User: The target is the gliding motility lipoprotein GldH from Portibacter.

Target sequence: MRKWIGFSLLVFLIACNNDVYYKQSYAIPSSGWEYDTPATFEFNVDDLETYFDLILDVDHSIDYVYENTYVKIHTTFPSGEKITDQVSLQLADDLDQWEGKCSGTNCTVSILLQNRVFFKEAGKHIIEIEQFNRVEPLMGINSLELKIVNAEK

Starting minibinder: QLLPVKNPSAPPQRPRAAELGLLSPEERRLYREEFDAWFKKFQRRFFTNEDGYNILGDSYFDDDDDEQ

Predicted structure:
Amino acid sequence: MRKWIGFSLLVFLIACNNDVYYKQSYAIPSSGWEYDTPATFEFNVDDLETYFDLILDVDHSIDYVYENTYVKIHTTFPSGEKITDQVSLQLADDLDQWEGKCSGTNCTVSILLQNRVFFKEAGKHIIEIEQFNRVEPLMGINSLELKIVNAEK
Amino acid sequence: QLLPVKNPSAPPQRPRAAELGLLSPEERRLYREEFDAWFKKFQRRFFTNEDGYNILGDSYFDDDDDEQ
């Protein structure tokens, strides 16, 4: 059955990054990013002894009309504690040039959400990223990808 | 078509230079004044730096390696 060929290709792409502890993509609908549809990422932590970085890859249209996008990031820890941060994801630099790598009609920028930390709790973590801009739907954000990678190097 | 303002408590986004060029000089001045006022009020919540945003919170920093 051809499903195995597609799955094998996906696994092969993942295997090209040996430092990746977790990676998950969230596609934003082509109709735009609404307030009520946060990008949601769930991961289990069983390693409290490795330093990690948390990286967000933002894929956006080259025609995106703002230099940034504001988000709220909600983190729910295994204990049930929840924290919320408001951040500006910078997509263009001070010279109005895209920070990311652009190919055709899209750009992808890697944004460091957390630098070099041990996780303090084992178990399920949930990160929810909601758009926090003055327009709804927000057009031109195509996908978010959360990566957790080893920071030891 | 004008997009409705859905969340007036949200910060004003920074338009690309081309989009700013569509505004009159007075409109650009008012935008900058509104952004500066908002940024001053909420600066402590936005860590726009090259080292990261620290989204897991201050308790997840390894402060023991850095002396105050």
């Amino acid at each position: 059955m051809r499903k195995w060929i597609g799955f094998s290709l996906l696994v092969f792409l993942i295997a090209c990054n040996n430092d990746v502890y977790y990676k998950q993509s969230y596609a934003i609908p082509s109709s735009g990013w609404e307030y009520d549809t946060p990008a949601t990422f769930e991961f289990n932590v069983d390693d409290l002894e490795t330093y990690f970085d948390l990286i967000l890859d933002v894929d956006h249209s080259i025609d995106y009309v703002y230099e940034n996008t504001y988000v709220k990031i909600h983190t729910t820890f295994p204990s049930g504690e929840k924290i919320t941060d408001q951040v500006s994801l910078q997509l263009a630099d001070d010279l109005d040039q895209w920070e990311g790598k652009c190919s055709g009609t899209n750009c992808t920028v890697s944004i460091l959400l957390q630098n070099r930390v041990f996780f303090k709790e084992a178990g399920k973590h949930i990160i929810e990223i909601e758009q926090f801009n003055r327009v709804e739907p927000l057009m031109g954000i195509n996908s978010l990808e959360l990566k957790i990678v080893n920071a030891e190097k | 078509q004008l997009l409705p303002v859905k969340n007036p408590s949200a910060p004003p986004q920074r338009p690309r230079a081309a989009e700013l060029g569509l505004l009159s000089p007075e409109e650009r001045r008012l935008y900058r004044e509104e952004f500066d006022a908002w940024f001053k009020k909420f600066q402590r919540r936005f860590f726009t730096n090259e080292d990261g945003y620290n989204i897991l919170g201050d308790s997840y920093f390894d402060d023991d390696d850095d002396e105050q």

All structures and binding changes here are predictions, not measurements. In the first round, what does the binder mutation R16K do?

Advisor: R16 forms a salt bridge with target D96 and lies against V65, Y66, E67 and W98. With lysine, predicted affinity is essentially unchanged, so R16 stays. K16 loses the salt bridge and E67 contact but keeps the hydrogen bonds and positive charge, which may be enough.

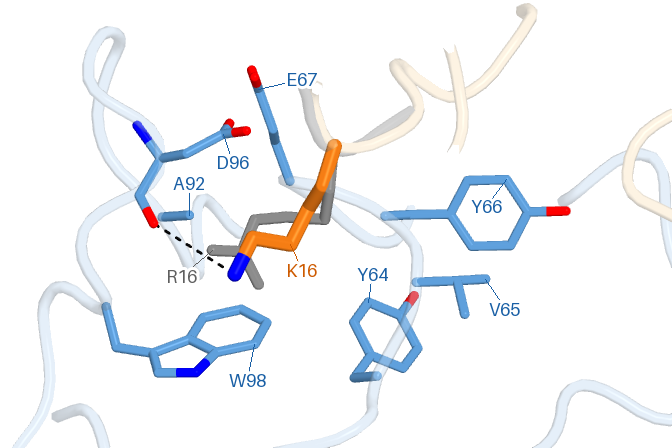
R16K beside target V65, D96 and W98, with the old side chain gray, the new one orange and target residues blue. These views use one predicted model apiece and draw its polar contacts as dashes; the text follows the consensus of the predictions, so the two can differ.

User: What about D58L?

Advisor: D58, in a binder loop, has no lasting target contact. Predicted affinity rises, and D58L is carried forward. Leucine rests against target V117 and K120, probably offering them a nonpolar surface that aspartate lacks.

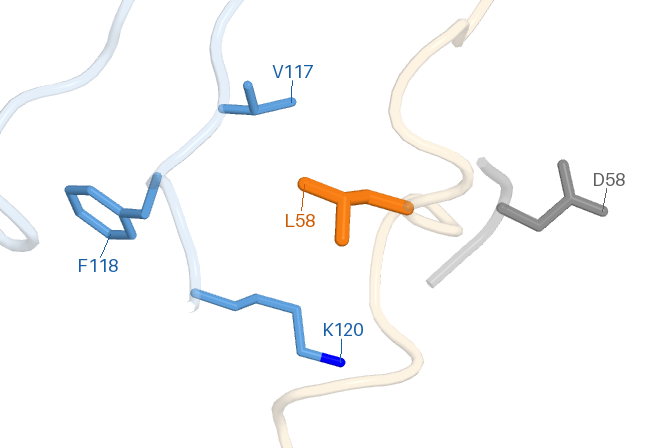
D58L with target V117, F118 and K120.

User: And L3A?

Advisor: L3, near the binder's N-terminus, touches target V135. Computed binding holds level, and leucine stays. Alanine gives up that contact, which apparently contributes little.

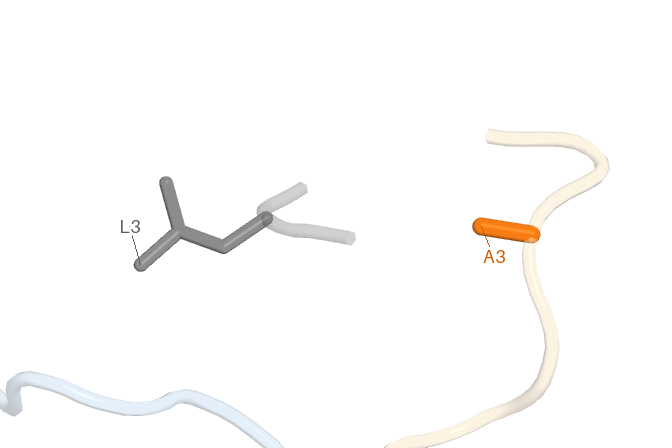
L3A, with the old binder superimposed on the new pose.

User: What happens with P15Q?

Advisor: Loop residue P15 only grazes target V65, Y66 and E67. The variant is predicted to bind far more weakly and is dropped. It has no reliable bound structure, so contacts cannot explain the loss, though a flexible, polar residue may suit this loop poorly.

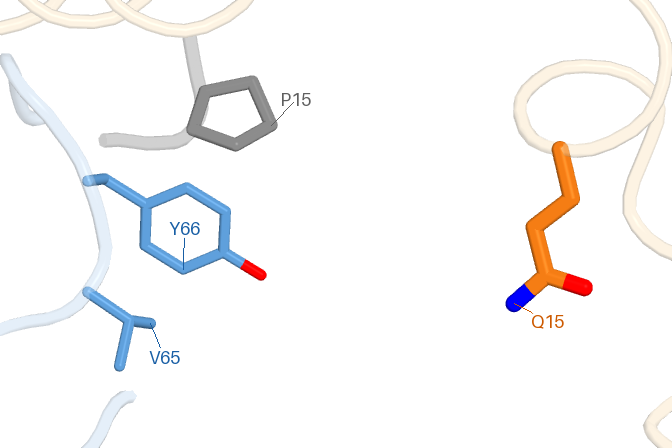
P15Q laid onto the earlier pose, near target V65 and Y66.

User: How does R16E fare?

Advisor: R16 still pairs with target D96. Glutamate is computed to be unfavorable, so arginine remains. The variant's placement is uncertain, but since lysine is tolerated, repulsion from target D96 and E67 is a plausible cause.

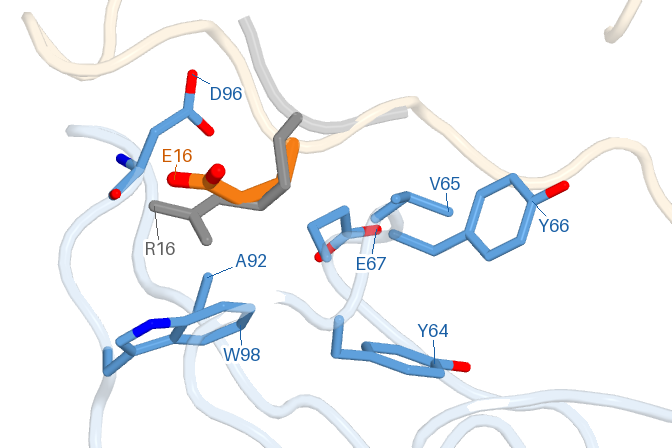
R16E with target E67, D96 and W98.

User: What about E19F with L56I?

Advisor: E19, in the binder's first helix, touches target V65. Loop residue L56 meets target L54, F77 and F119, and its backbone hydrogen-bonds to Q114. The modelled interface deteriorates sharply, and neither mutation is kept. No dependable pose emerges, and either the added aromatic bulk or the altered branching could be responsible.

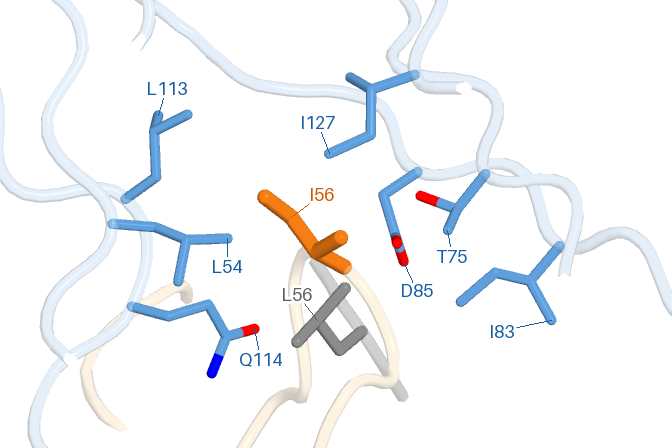
L56I among target L54, T75, L113 and Q114.

User: What does T48D do?

Advisor: T48 sits in a binder loop without a steady target partner. This mutation is computed to be favorable and joins D58L in the best design so far. D48 has no partner either, so the effect may be indirect. Binder Y53 and N54 gain contacts with target D85, and binder L56 trades target F77 for V117, while some contacts with target L113 and Q114 disappear.

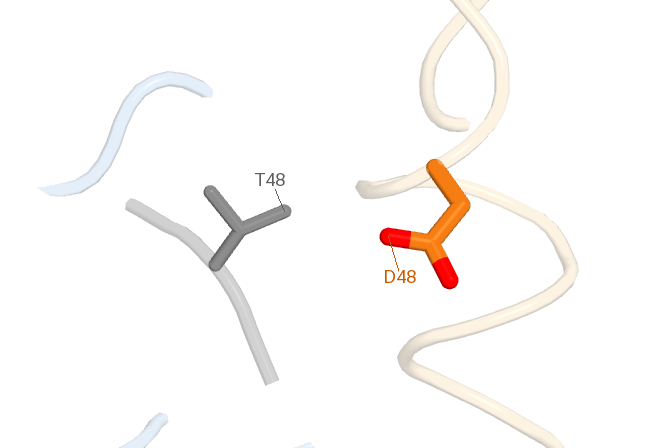
T48D, with the old binder overlaid on the new pose.

User: And P4A?

Advisor: P4 brushes target R134 and V135. Predicted affinity hardly moves, so proline stays. Alanine makes the same faint contacts, and a new salt bridge between binder R14 and target D94 brings no evident benefit.

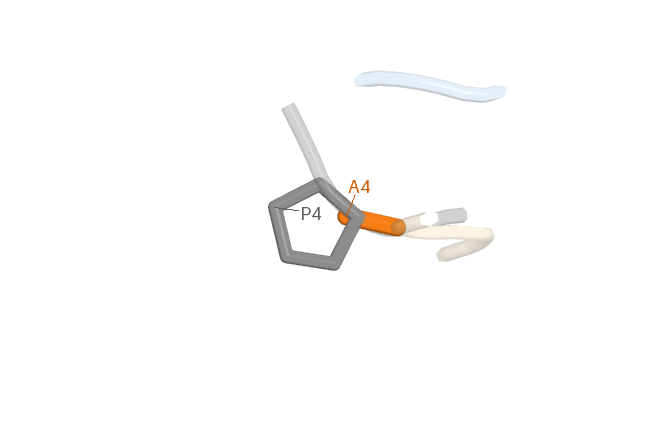
The binder's P4A site in close-up.

User: What comes of F47E?

Advisor: Loop residue F47 has no persistent target contact in this design. Modelled binding is about the same, and the mutation is not adopted. E47 also finds no partner, which may explain the indifference.

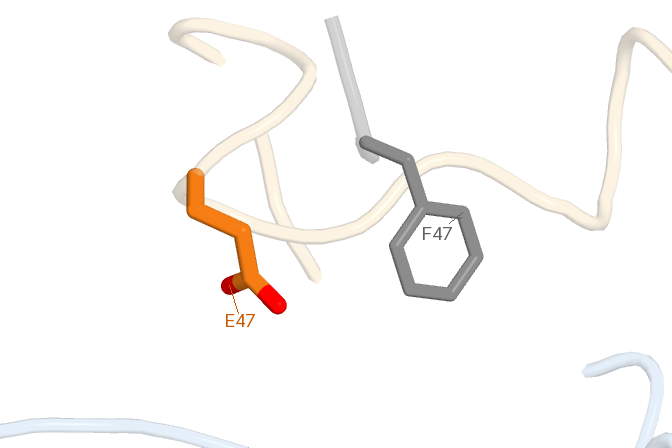
F47E, with the old binder aligned to the new pose.

User: How about a round combining R16K and S59P?

Advisor: R16 holds its salt bridge to target D96, while loop residue S59 skims target K120. Predicted affinity falls, and both are discarded. K16 loses the bridge, and P59 has no stable contact. R16K alone is neutral in the starting design, which casts suspicion on proline or the combination, but the background has changed too.

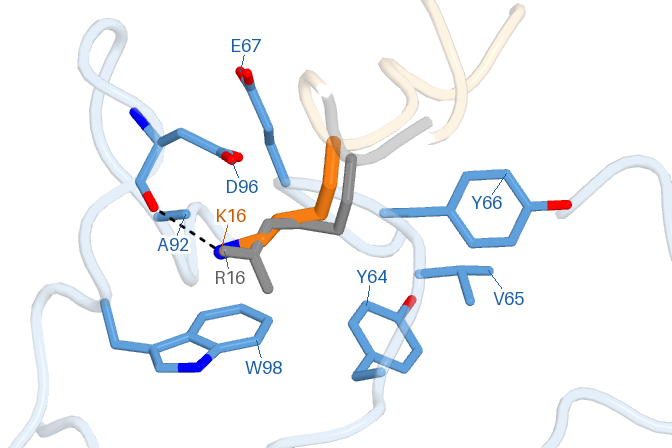
R16K near target Y66, D96 and W98.

User: What about N49V?

Advisor: N49 is another loop residue with no regular target contact. The mutation is computed to be neutral and is left out. Valine likewise fails to engage the target.

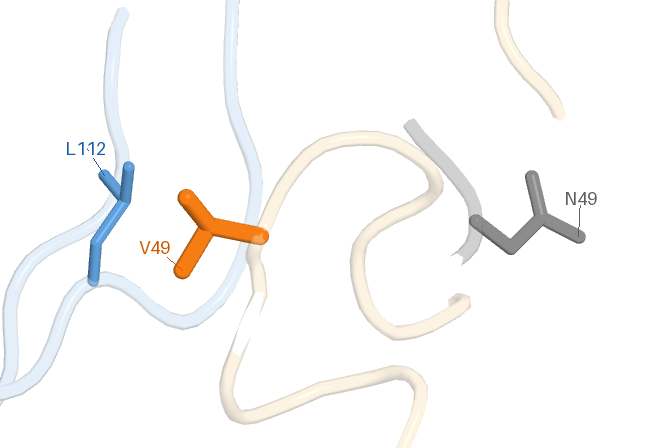
N49V near target L112, with the old binder laid onto the new pose.

User: And P15I together with F46P?

Advisor: P15 lightly touches target V65, Y66 and E67, and loop residue F46 just reaches target Q86. The modelled interface improves, so both enter the best design so far. I15 settles against target Y66 and P46 against target Y70. Binder F47 now meets target Y70 and Q86, and binder R45 pairs with target D94. Nonpolar packing on the tyrosines may help, though neither mutation can be credited alone.

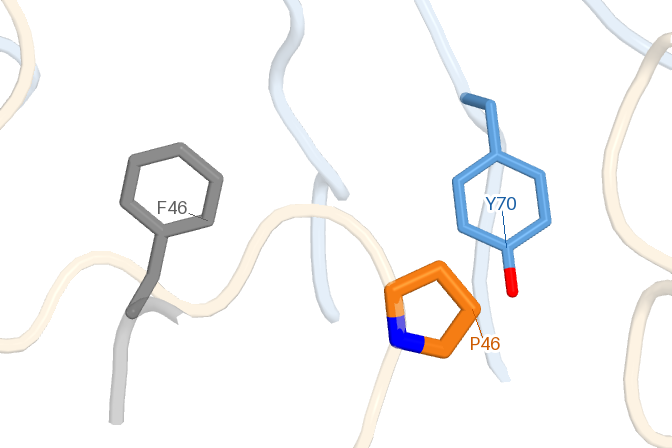
F46P beside target Y70, with the old binder superimposed on the new pose.

User: What does Q13W do?

Advisor: Loop residue Q13 hydrogen-bonds to target Y64, N133 and the N68 backbone, and nestles against Y66 and Y70. Predicted affinity falls steeply, so glutamine stays. The variant cannot be placed reliably. Tryptophan is probably too bulky here and cannot reproduce the amide's hydrogen bonds.

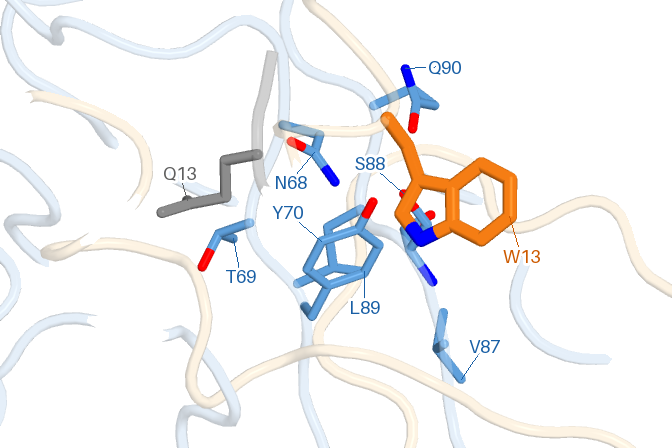
Q13W laid onto the earlier pose, near target N68, Y70 and S88.

User: How does V5Q fare?

Advisor: V5 leans on target R134. There is no appreciable change in predicted binding, and valine is retained. Glutamine hydrogen-bonds to R134, but binder N7 loses its backbone bond to that residue, perhaps cancelling the gain.

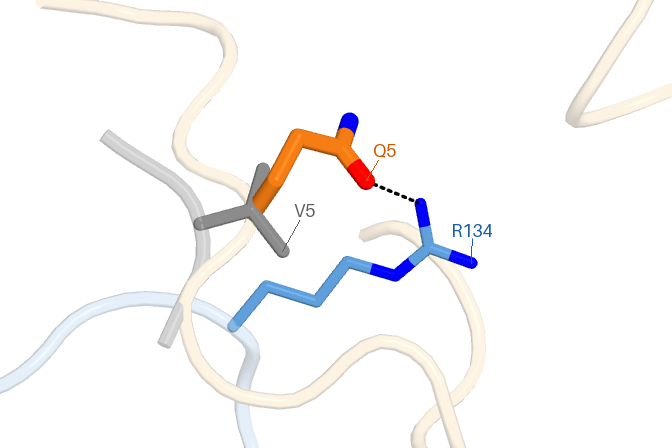
V5Q next to target R134.

User: What about F47E on the current design?

Advisor: F47 now lies against target Y70, Q86, V87 and F132. The variant is predicted to bind more tightly, and F47E is kept. E47 touches target Y70 and hydrogen-bonds to it through its own backbone, while binder P46 loses its Y70 contact and binder R14 its salt bridge to target E67. The contacts do not fully explain the gain, but the earlier neutral result suggests it depends on the setting created by P15I and F46P.

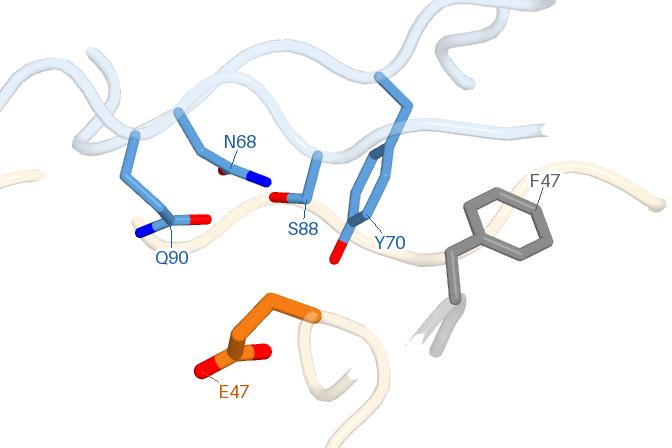
F47E near target N68, Y70, S88 and Q90, with the old binder overlaid on the new pose.

User: And R14N?

Advisor: Loop residue R14 rests on target E67, and their backbones share a hydrogen bond. Asparagine is computed to be strongly unfavorable and is rejected. N14 keeps both contacts and adds a backbone hydrogen bond to target N68, so the contacts do not account for the result. Losing a positive charge near an acidic patch is one possibility.

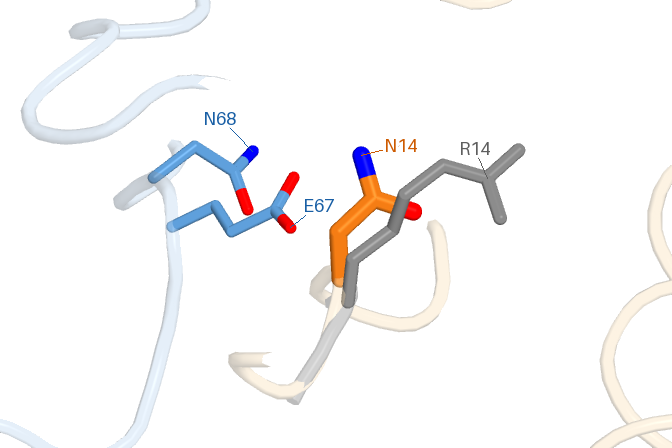
R14N with target E67 and N68.

User: Which design is best overall?

Advisor: The one carrying P15I, F46P, F47E, T48D and D58L. It is predicted to bind far more tightly than the start, with a confidently modelled interface.

Final sequence: QLLPVKNPSAPPQRIRAAELGLLSPEERRLYREEFDAWFKKFQRRPEDNEDGYNILGLSYFDDDDDEQ

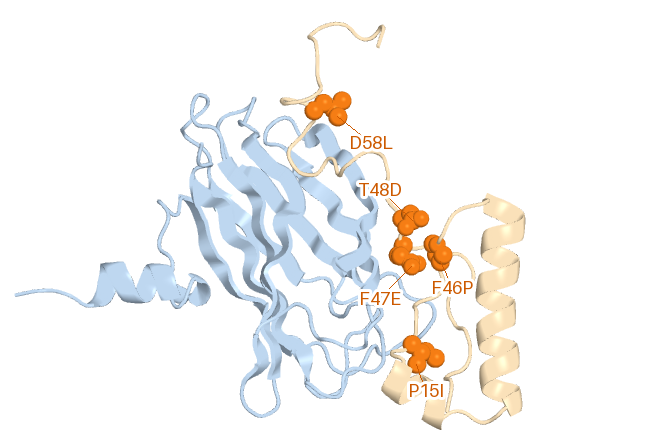
The final complex, with the target pale blue, the binder pale orange and the changed side chains as orange spheres.

User: What does this target want from a binder?

Advisor: The predictions favor an extended binder loop running along target Y64 to Y70 and F132 to E136, secured by several backbone hydrogen bonds. Within it, they favor glutamine at 13 for its hydrogen bonds, arginine at 14 beside target E67, and a positive side chain at 16, most safely arginine, facing target D96. Position 15 appears to suit a nonpolar residue, with isoleucine favored alongside proline at 46. With that pair present, glutamate is preferred at 47, beside target Y70. Aspartate at 48 seems to help indirectly.

A second, largely hydrophobic patch brings binder Y53, I55 and L56 against target V87, I73, L54, V117 and F119, with backbone hydrogen bonds to target Q114. Leucine is favored over aspartate at nearby binder position 58, although its contacts do not persist in the final model.

The predictions argue against tryptophan at 13, asparagine at 14, glutamine at 15 and glutamate at 16, and against pairing E19F with L56I or R16K with S59P. The substitutions tried at binder positions 3, 4, 5 and 49 make little computed difference.